# Refining a nanobody against the thioesterase YigI

The starting design was a 119-residue nanobody modelled against YigI, a medium/long-chain acyl-CoA thioesterase from Enterobacterales. All structures and binding effects described here were computed, and none was tested by experiment.

Target: MSATLLTPEAALQLVGEIFVYHMPFNRALGLELERYEKEYAQLAFNNQPTLVGNWAQSILHGGAIASALDVAAGLVCVGSTLTRHDSITEEELRQRLSRMGTIDLRVDYLRPGRGQRFTASSTLLRAGNKVAVARVELHNEEQVYIASATATYMVG

Starting nanobody: QVQLQESGGGLVQAGGSLRLSCAASGSISNIISEGWYRQAPGKLRELVAAIFGSGFAIYADSVKGRFTISRDNAKNTVYLQMNSLKAEDTAVYYCNAYFKRKNRSKDYWGQGTQVTVSS

Predicted starting complex, target first:
């Protein structure tokens, strides 16, 4: 149907917009895409009442933390497949999006999720044809290191 | 400060067609996407279709192949062509514009237009 060719940069932009802004849960988290590059992704979000797990102290729910890390990991893992060649068709992009999913996410909660704004940063550790692995970290606006994760993502 | 105005809703028989229009007034840079959502009584509001600045469109599985979203940039208007309508398509349809503004995203919504598909 569409034979339109996308550059790697255009493909990253589209996938980032879809993942972050057009998946209902990610929208409910209030995620914002800050950077999206071949081997790096960065998301941010503000604290809000619906994300709080400890109501008395306004500390992020562990599930909100894990969810932000998962999205950041998925972006960098998926991005590795979009930038593998000089171009990708829109149809190939749609097919890859339909096959993607988290295989494993292991989160280490290092400090309470205290703060007003949080940044989830992911780096690509390994990219295979079917599986990719990423490292992800969460920090608050004061650069306090809140959580770390390693994720395995289906990309093929 | 964006205002969205929907038009084109109404009553139509199953198998028929309607074309919804959403005219935007005001000027917003950094638009991520524009689109249509719908909500039937007792159900959650759901995405129907969205179109990105590049022209790339996404569709809910339930409407894929029957609905087409398009944009006329000169008129700041987004269209939803709805063909082969079914009773299940009966809902209030809302126009949406989604954009990034200074470290947060923001939705703008129209007031909605009723689409009723009779059998």

Numbering runs sequentially along each chain, without an antibody scheme. The nanobody's CDR1 and CDR2 lay against a helical surface that included target E17, I18, Y21 and H22. CDR3 reached across target R27 to the strand residues E32 and R117. Each step mutated the incumbent, the best nanobody so far, and was judged against it.

## Step 1: I32→L

In CDR1, I32 rested against target E17 and Y21. With leucine there, predicted affinity fell sharply. The variant could not be placed reliably, so contacts do not explain why merely moving a side-chain branch cost so much.

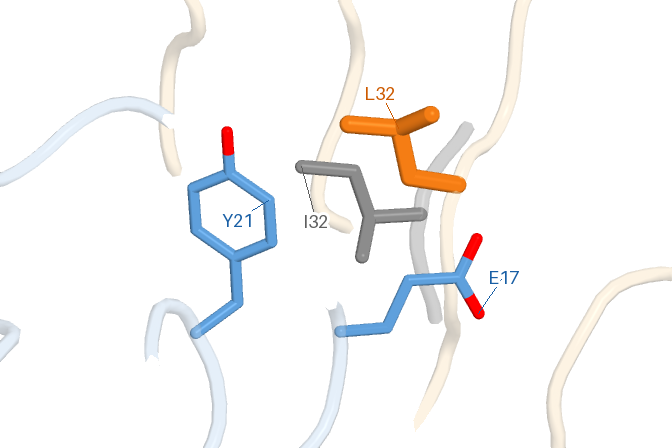
I32→L beside target E17 and Y21, with the old side chain gray, the new one orange and target residues blue. Only one of the repeated predictions is pictured each time, with dashes for its possible hydrogen bonds; only those that persist from model to model count as bonds in the text.

## Step 2: A57→K

A57 in CDR2 hydrogen-bonded to target R94 through its backbone. Lysine was predicted to destabilize the complex. Its binding geometry was uncertain, but a positive charge near that arginine may have been unwelcome.

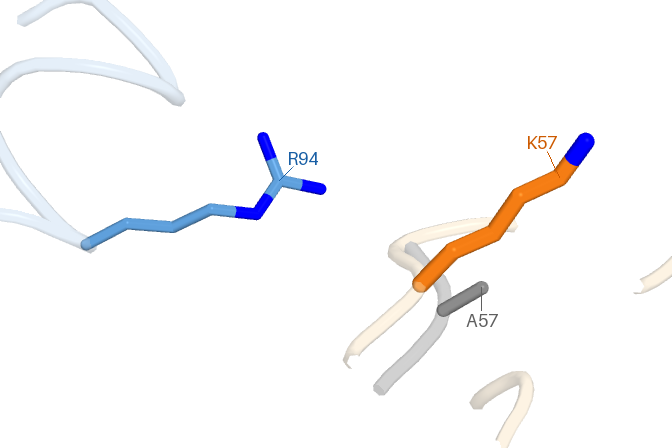
A57→K near target R94.

## Step 3: F52→R

The ring of F52, in CDR2, touched target L14, E17, I18 and H22. Arginine was computed to be strongly unfavorable. No dependable arrangement emerged; burying a charge against a partly hydrophobic patch probably cost more than pairing with target E17 could repay.

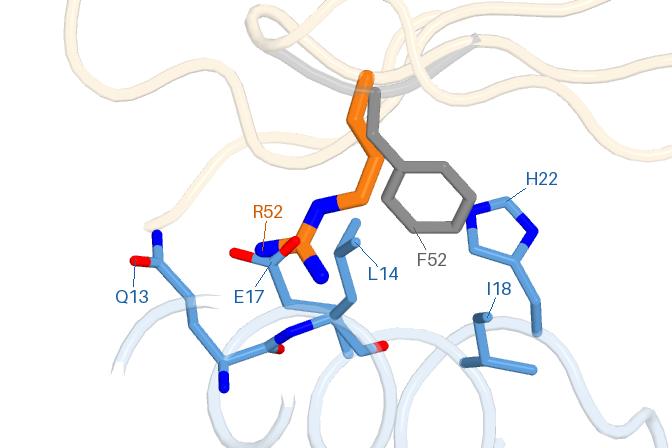
F52→R, overlaid on the earlier pose, with target Q13, L14, E17, I18 and H22.

## Step 4: I32→Y/F52→L/N103→G

I32 and F52 contacted the helical surface, while N103 in CDR3 lay against target R117 and made a backbone hydrogen bond to it. The variant underperformed in silico. Its placement was doubtful, and no single mutation could be blamed.

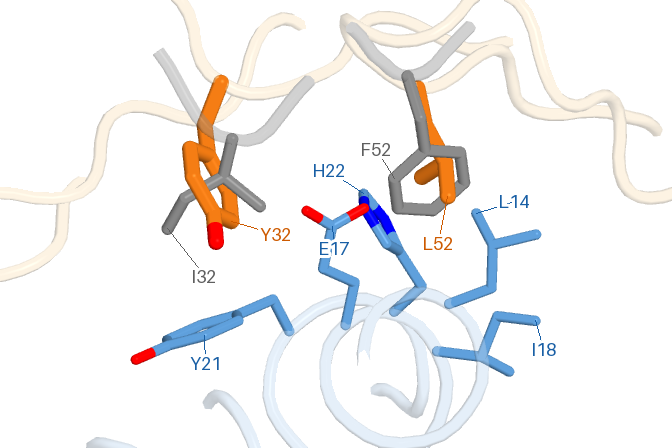
I32→Y and F52→L among target L14, E17, I18, Y21 and H22.

## Step 5: I32→F/F52→L

Here the isoleucine beside target Y21 became aromatic, and the phenylalanine over target I18 and H22 became aliphatic. Predicted affinity fell, again without a trustworthy model. Since N103 was intact, its replacement need not have caused the previous loss.

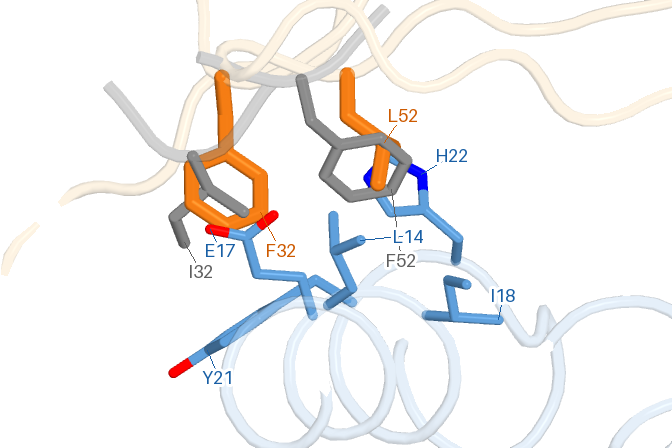
I32→F and F52→L among target L14, E17, I18, Y21 and H22.

## Step 6: S33→E

S33 in CDR1 touched target H22 and hydrogen-bonded to it. Glutamate was predicted to stabilize the complex, and this variant became the incumbent.

E33 kept both interactions and added a salt bridge to target R27, the likely source of the gain: the longer, acidic side chain could serve histidine and arginine together. Nanobody D107 also settled against that arginine, although framework Y37 lost its hydrogen bond to it and F52 left target L14.

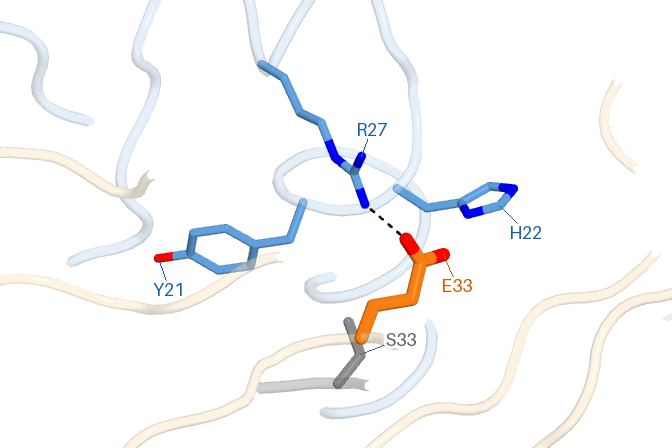
S33→E with target Y21, H22 and R27.

## Step 7: I32→Y/F52→L/I58→F

In the new incumbent, I32 touched target Y21, F52 covered target E17, I18 and H22, and I58 in CDR2 also met I18 and H22. The combination outperformed in silico and was carried forward.

Y32 stayed against target Y21, L52 retained only E17, and F58 lay over I18 and H22. Nanobody S54 gained a backbone hydrogen bond to target E17, and K100 met target E32, albeit near the like-charged R117. Nanobody L47, S105 and D107 each gave up some contact.

The ring at 58 may have filled in for the one removed at 52. However, this variant differed from step 4 at positions 33 and 103 too, so F58 could not take sole credit.

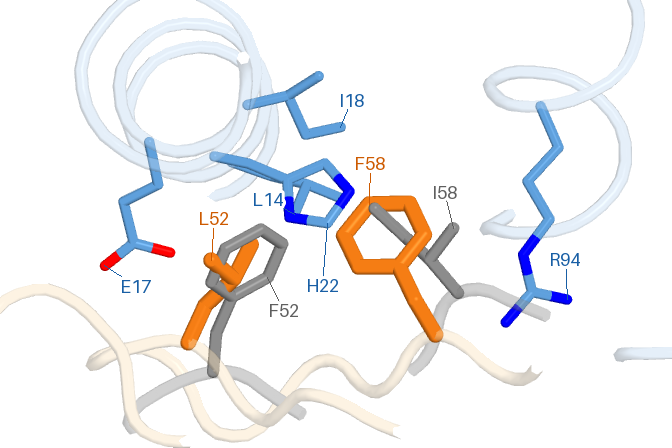
F52→L and I58→F with target L14, E17, I18, H22 and R94.

## Step 8: S105→Y

S105 in CDR3 hydrogen-bonded to target E32. Tyrosine was predicted to be damaging. It lay against target Y21 and E32 but lost the hydrogen bond, suggesting that the added bulk fitted too poorly to compensate.

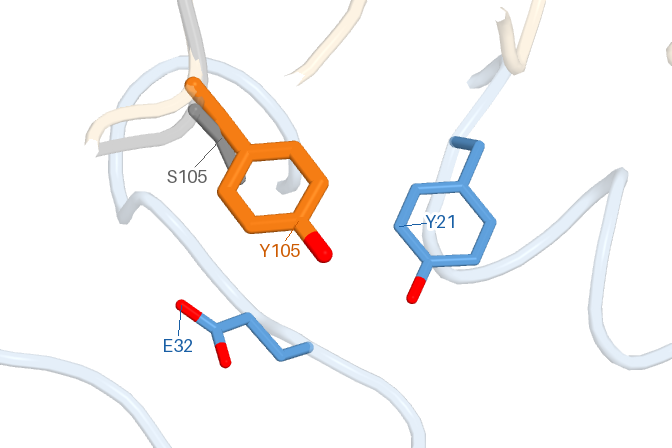
S105→Y with target Y21 and E32.

## Step 9: Y98→H/K100→R

Within CDR3, Y98 leaned on target Y21 and R27, while K100 lay along target E32 and formed a salt bridge with it. The pair was computed to be unfavorable.

H98 kept the same partners, and S105 regained a backbone hydrogen bond to target E32. R100 preserved the salt bridge and remained near target R117, but lost the close packing. Either the smaller ring or that looser fit could have been responsible.

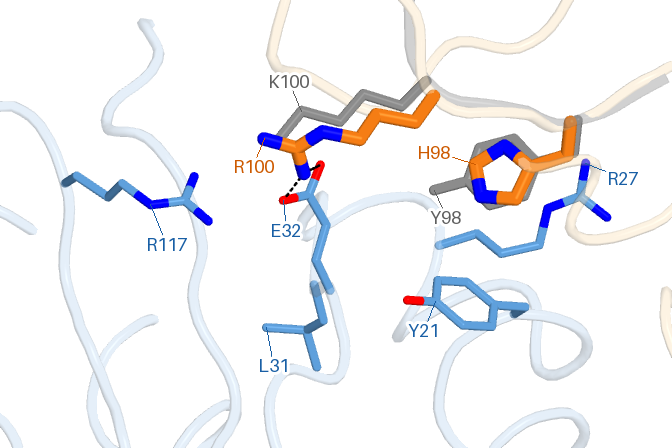
Y98→H and K100→R with target Y21, R27, L31, E32 and R117.

## Step 10: G53→A/F56→I/S105→D

In CDR2, G53 grazed target E17, and F56 nestled against target L14, E90 and R94; S105 bonded to target E32. Predicted affinity fell steeply. With no reliable structure, the cause stayed open, though removing the ring and putting an acid beside a glutamate were both plausible liabilities.

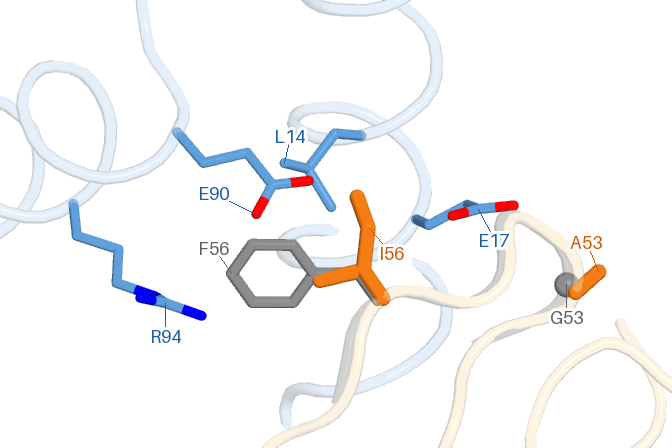
F56→I and G53→A, overlaid on the earlier pose, with target L14, E17, E90 and R94.

## Step 11: R104→Q/S105→P

R104 in CDR3 had no lasting target contact, whereas S105 had its hydrogen bond to target E32. This pair was predicted to be advantageous and became the incumbent.

Q104 hydrogen-bonded to target N46, a natural partner for an amide, and P105 sat against target E32. The serine's hydrogen bond was therefore dispensable in this setting. Compact proline may also have stiffened the loop, but the two contributions were not separated.

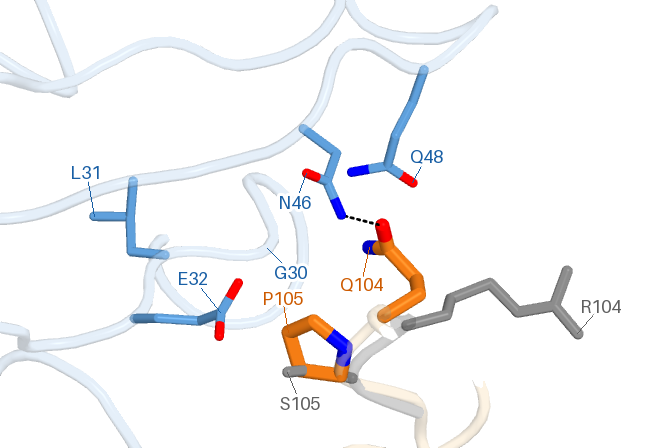
R104→Q and S105→P with target G30, L31, E32, N46 and Q48.

## Step 12: R101→P

R101, also in CDR3, made no consistent contact with the target. Proline was predicted to be tolerated, with essentially no change, and the incumbent stayed. P101 did not engage the target either, which probably explained the indifference.

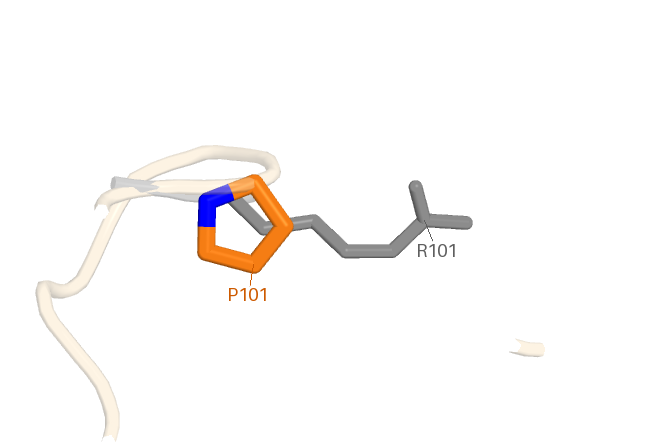
R101→P, with no target residue close enough to be drawn.

## Step 13: F56→V/Y98→M

F56 contacted target L14, E90 and R94. Y98 rested on target Y21 and R27 and now also hydrogen-bonded to the R27 backbone. The variant underperformed badly in silico. Its position on the target was unresolved, but both mutations removed aromatic surface, and methionine lacked the tyrosine's hydroxyl.

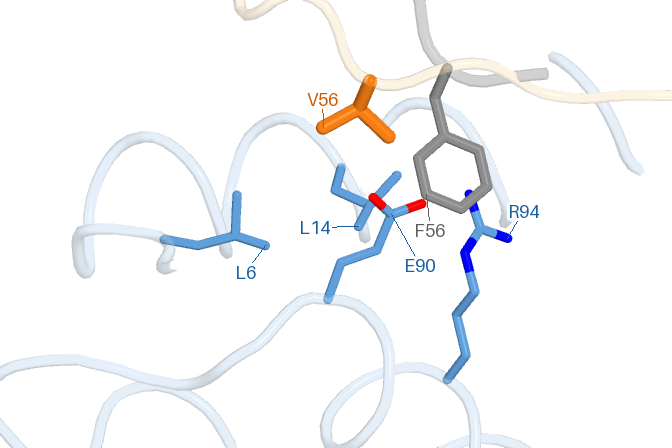
F56→V with target L6, L14, E90 and R94.

## Step 14: S54→N/Y98→R

S54 in CDR2 held target E17 through backbone and side-chain hydrogen bonds, while Y98 engaged target Y21 and R27. These mutations were predicted to destabilize the complex severely.

The nanobody shifted, leaving N54 just brushing target L14. R98 bonded to the backbone of target H22 but pressed its positive charge against R27, which lost its links to nanobody E33 and N96. L52 also left target E17. New contacts from nanobody Y32, F56 and K100 apparently could not offset the repulsion and broken bonds.

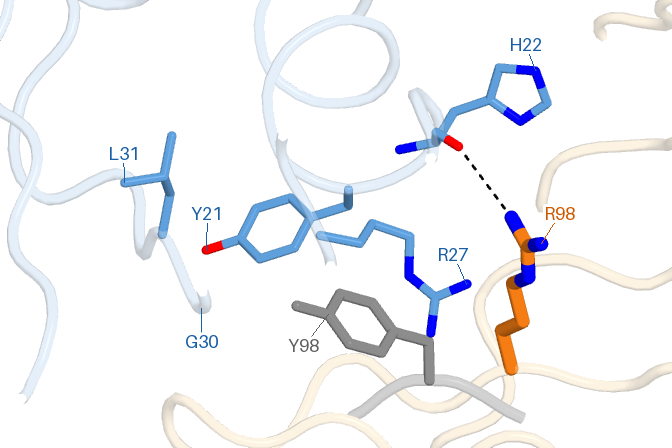
Y98→R with target Y21, H22, R27, G30 and L31.

## Step 15: L52→K/F56→Y/D107→W

L52 touched target E17, F56 lay against target L14, E90 and R94, and D107 in CDR3 formed a salt bridge with target R27. The set was computed to be highly unfavorable. No credible binding mode was found. Losing the aspartate's charge and adding a positive one at 52, as in step 3, may both have contributed.

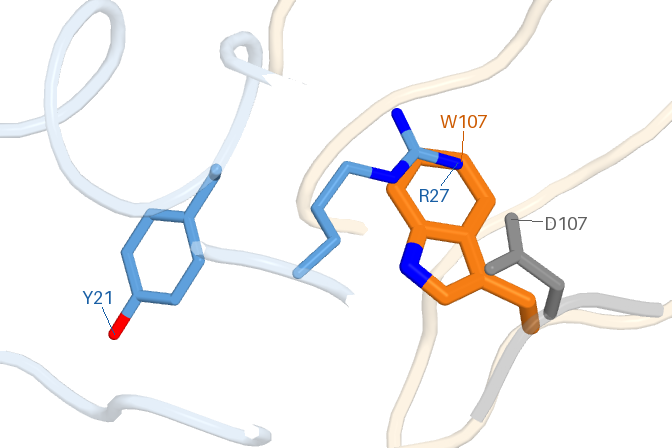
D107→W, overlaid on the earlier pose, with target Y21 and R27.

## The final design

The best design came from step 11 and carried I32→Y/S33→E/F52→L/I58→F/R104→Q/S105→P. It far outperformed the start in silico, and its interface was modelled with confidence.

Final nanobody: QVQLQESGGGLVQAGGSLRLSCAASGSISNIYEEGWYRQAPGKLRELVAAILGSGFAFYADSVKGRFTISRDNAKNTVYLQMNSLKAEDTAVYYCNAYFKRKNQPKDYWGQGTQVTVSS

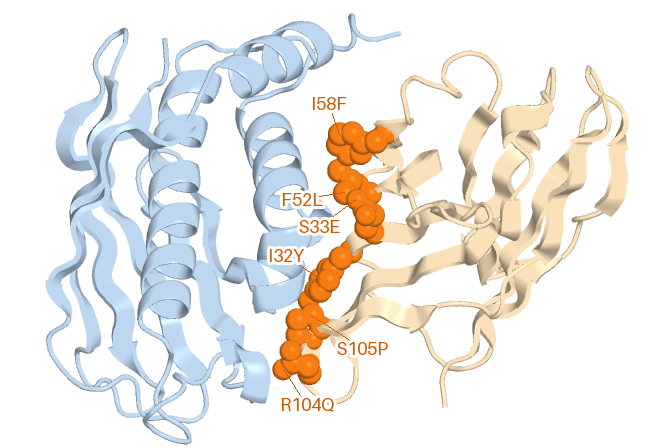
The final complex, with the target pale blue, the nanobody pale orange and side chains that differ from the start as orange spheres.

## What this target wants from a binder

The predictions favored acidic and polar partners around target R27: nanobody E33, the only mutation to bring a gain alone, together with D107 and N96. On the helical surface they favored rings, with Y32 and Y98 against target Y21, F58 over target I18 and H22, and F56 against target L14, E90 and R94. Beside target E17, they favored nonpolar L52 and small, hydrogen-bonding S54. At the strands, the preferred set was K100 and compact P105 against target E32, with N103 and Q104 bonding to target N46. Much of this evidence came from combined mutations.

The predictions argued against positive charge at nanobody positions 52, 57 and 98, leucine at 32 and tyrosine at 105. Every variant that replaced F56 or Y98 also underperformed in silico, though always alongside other mutations.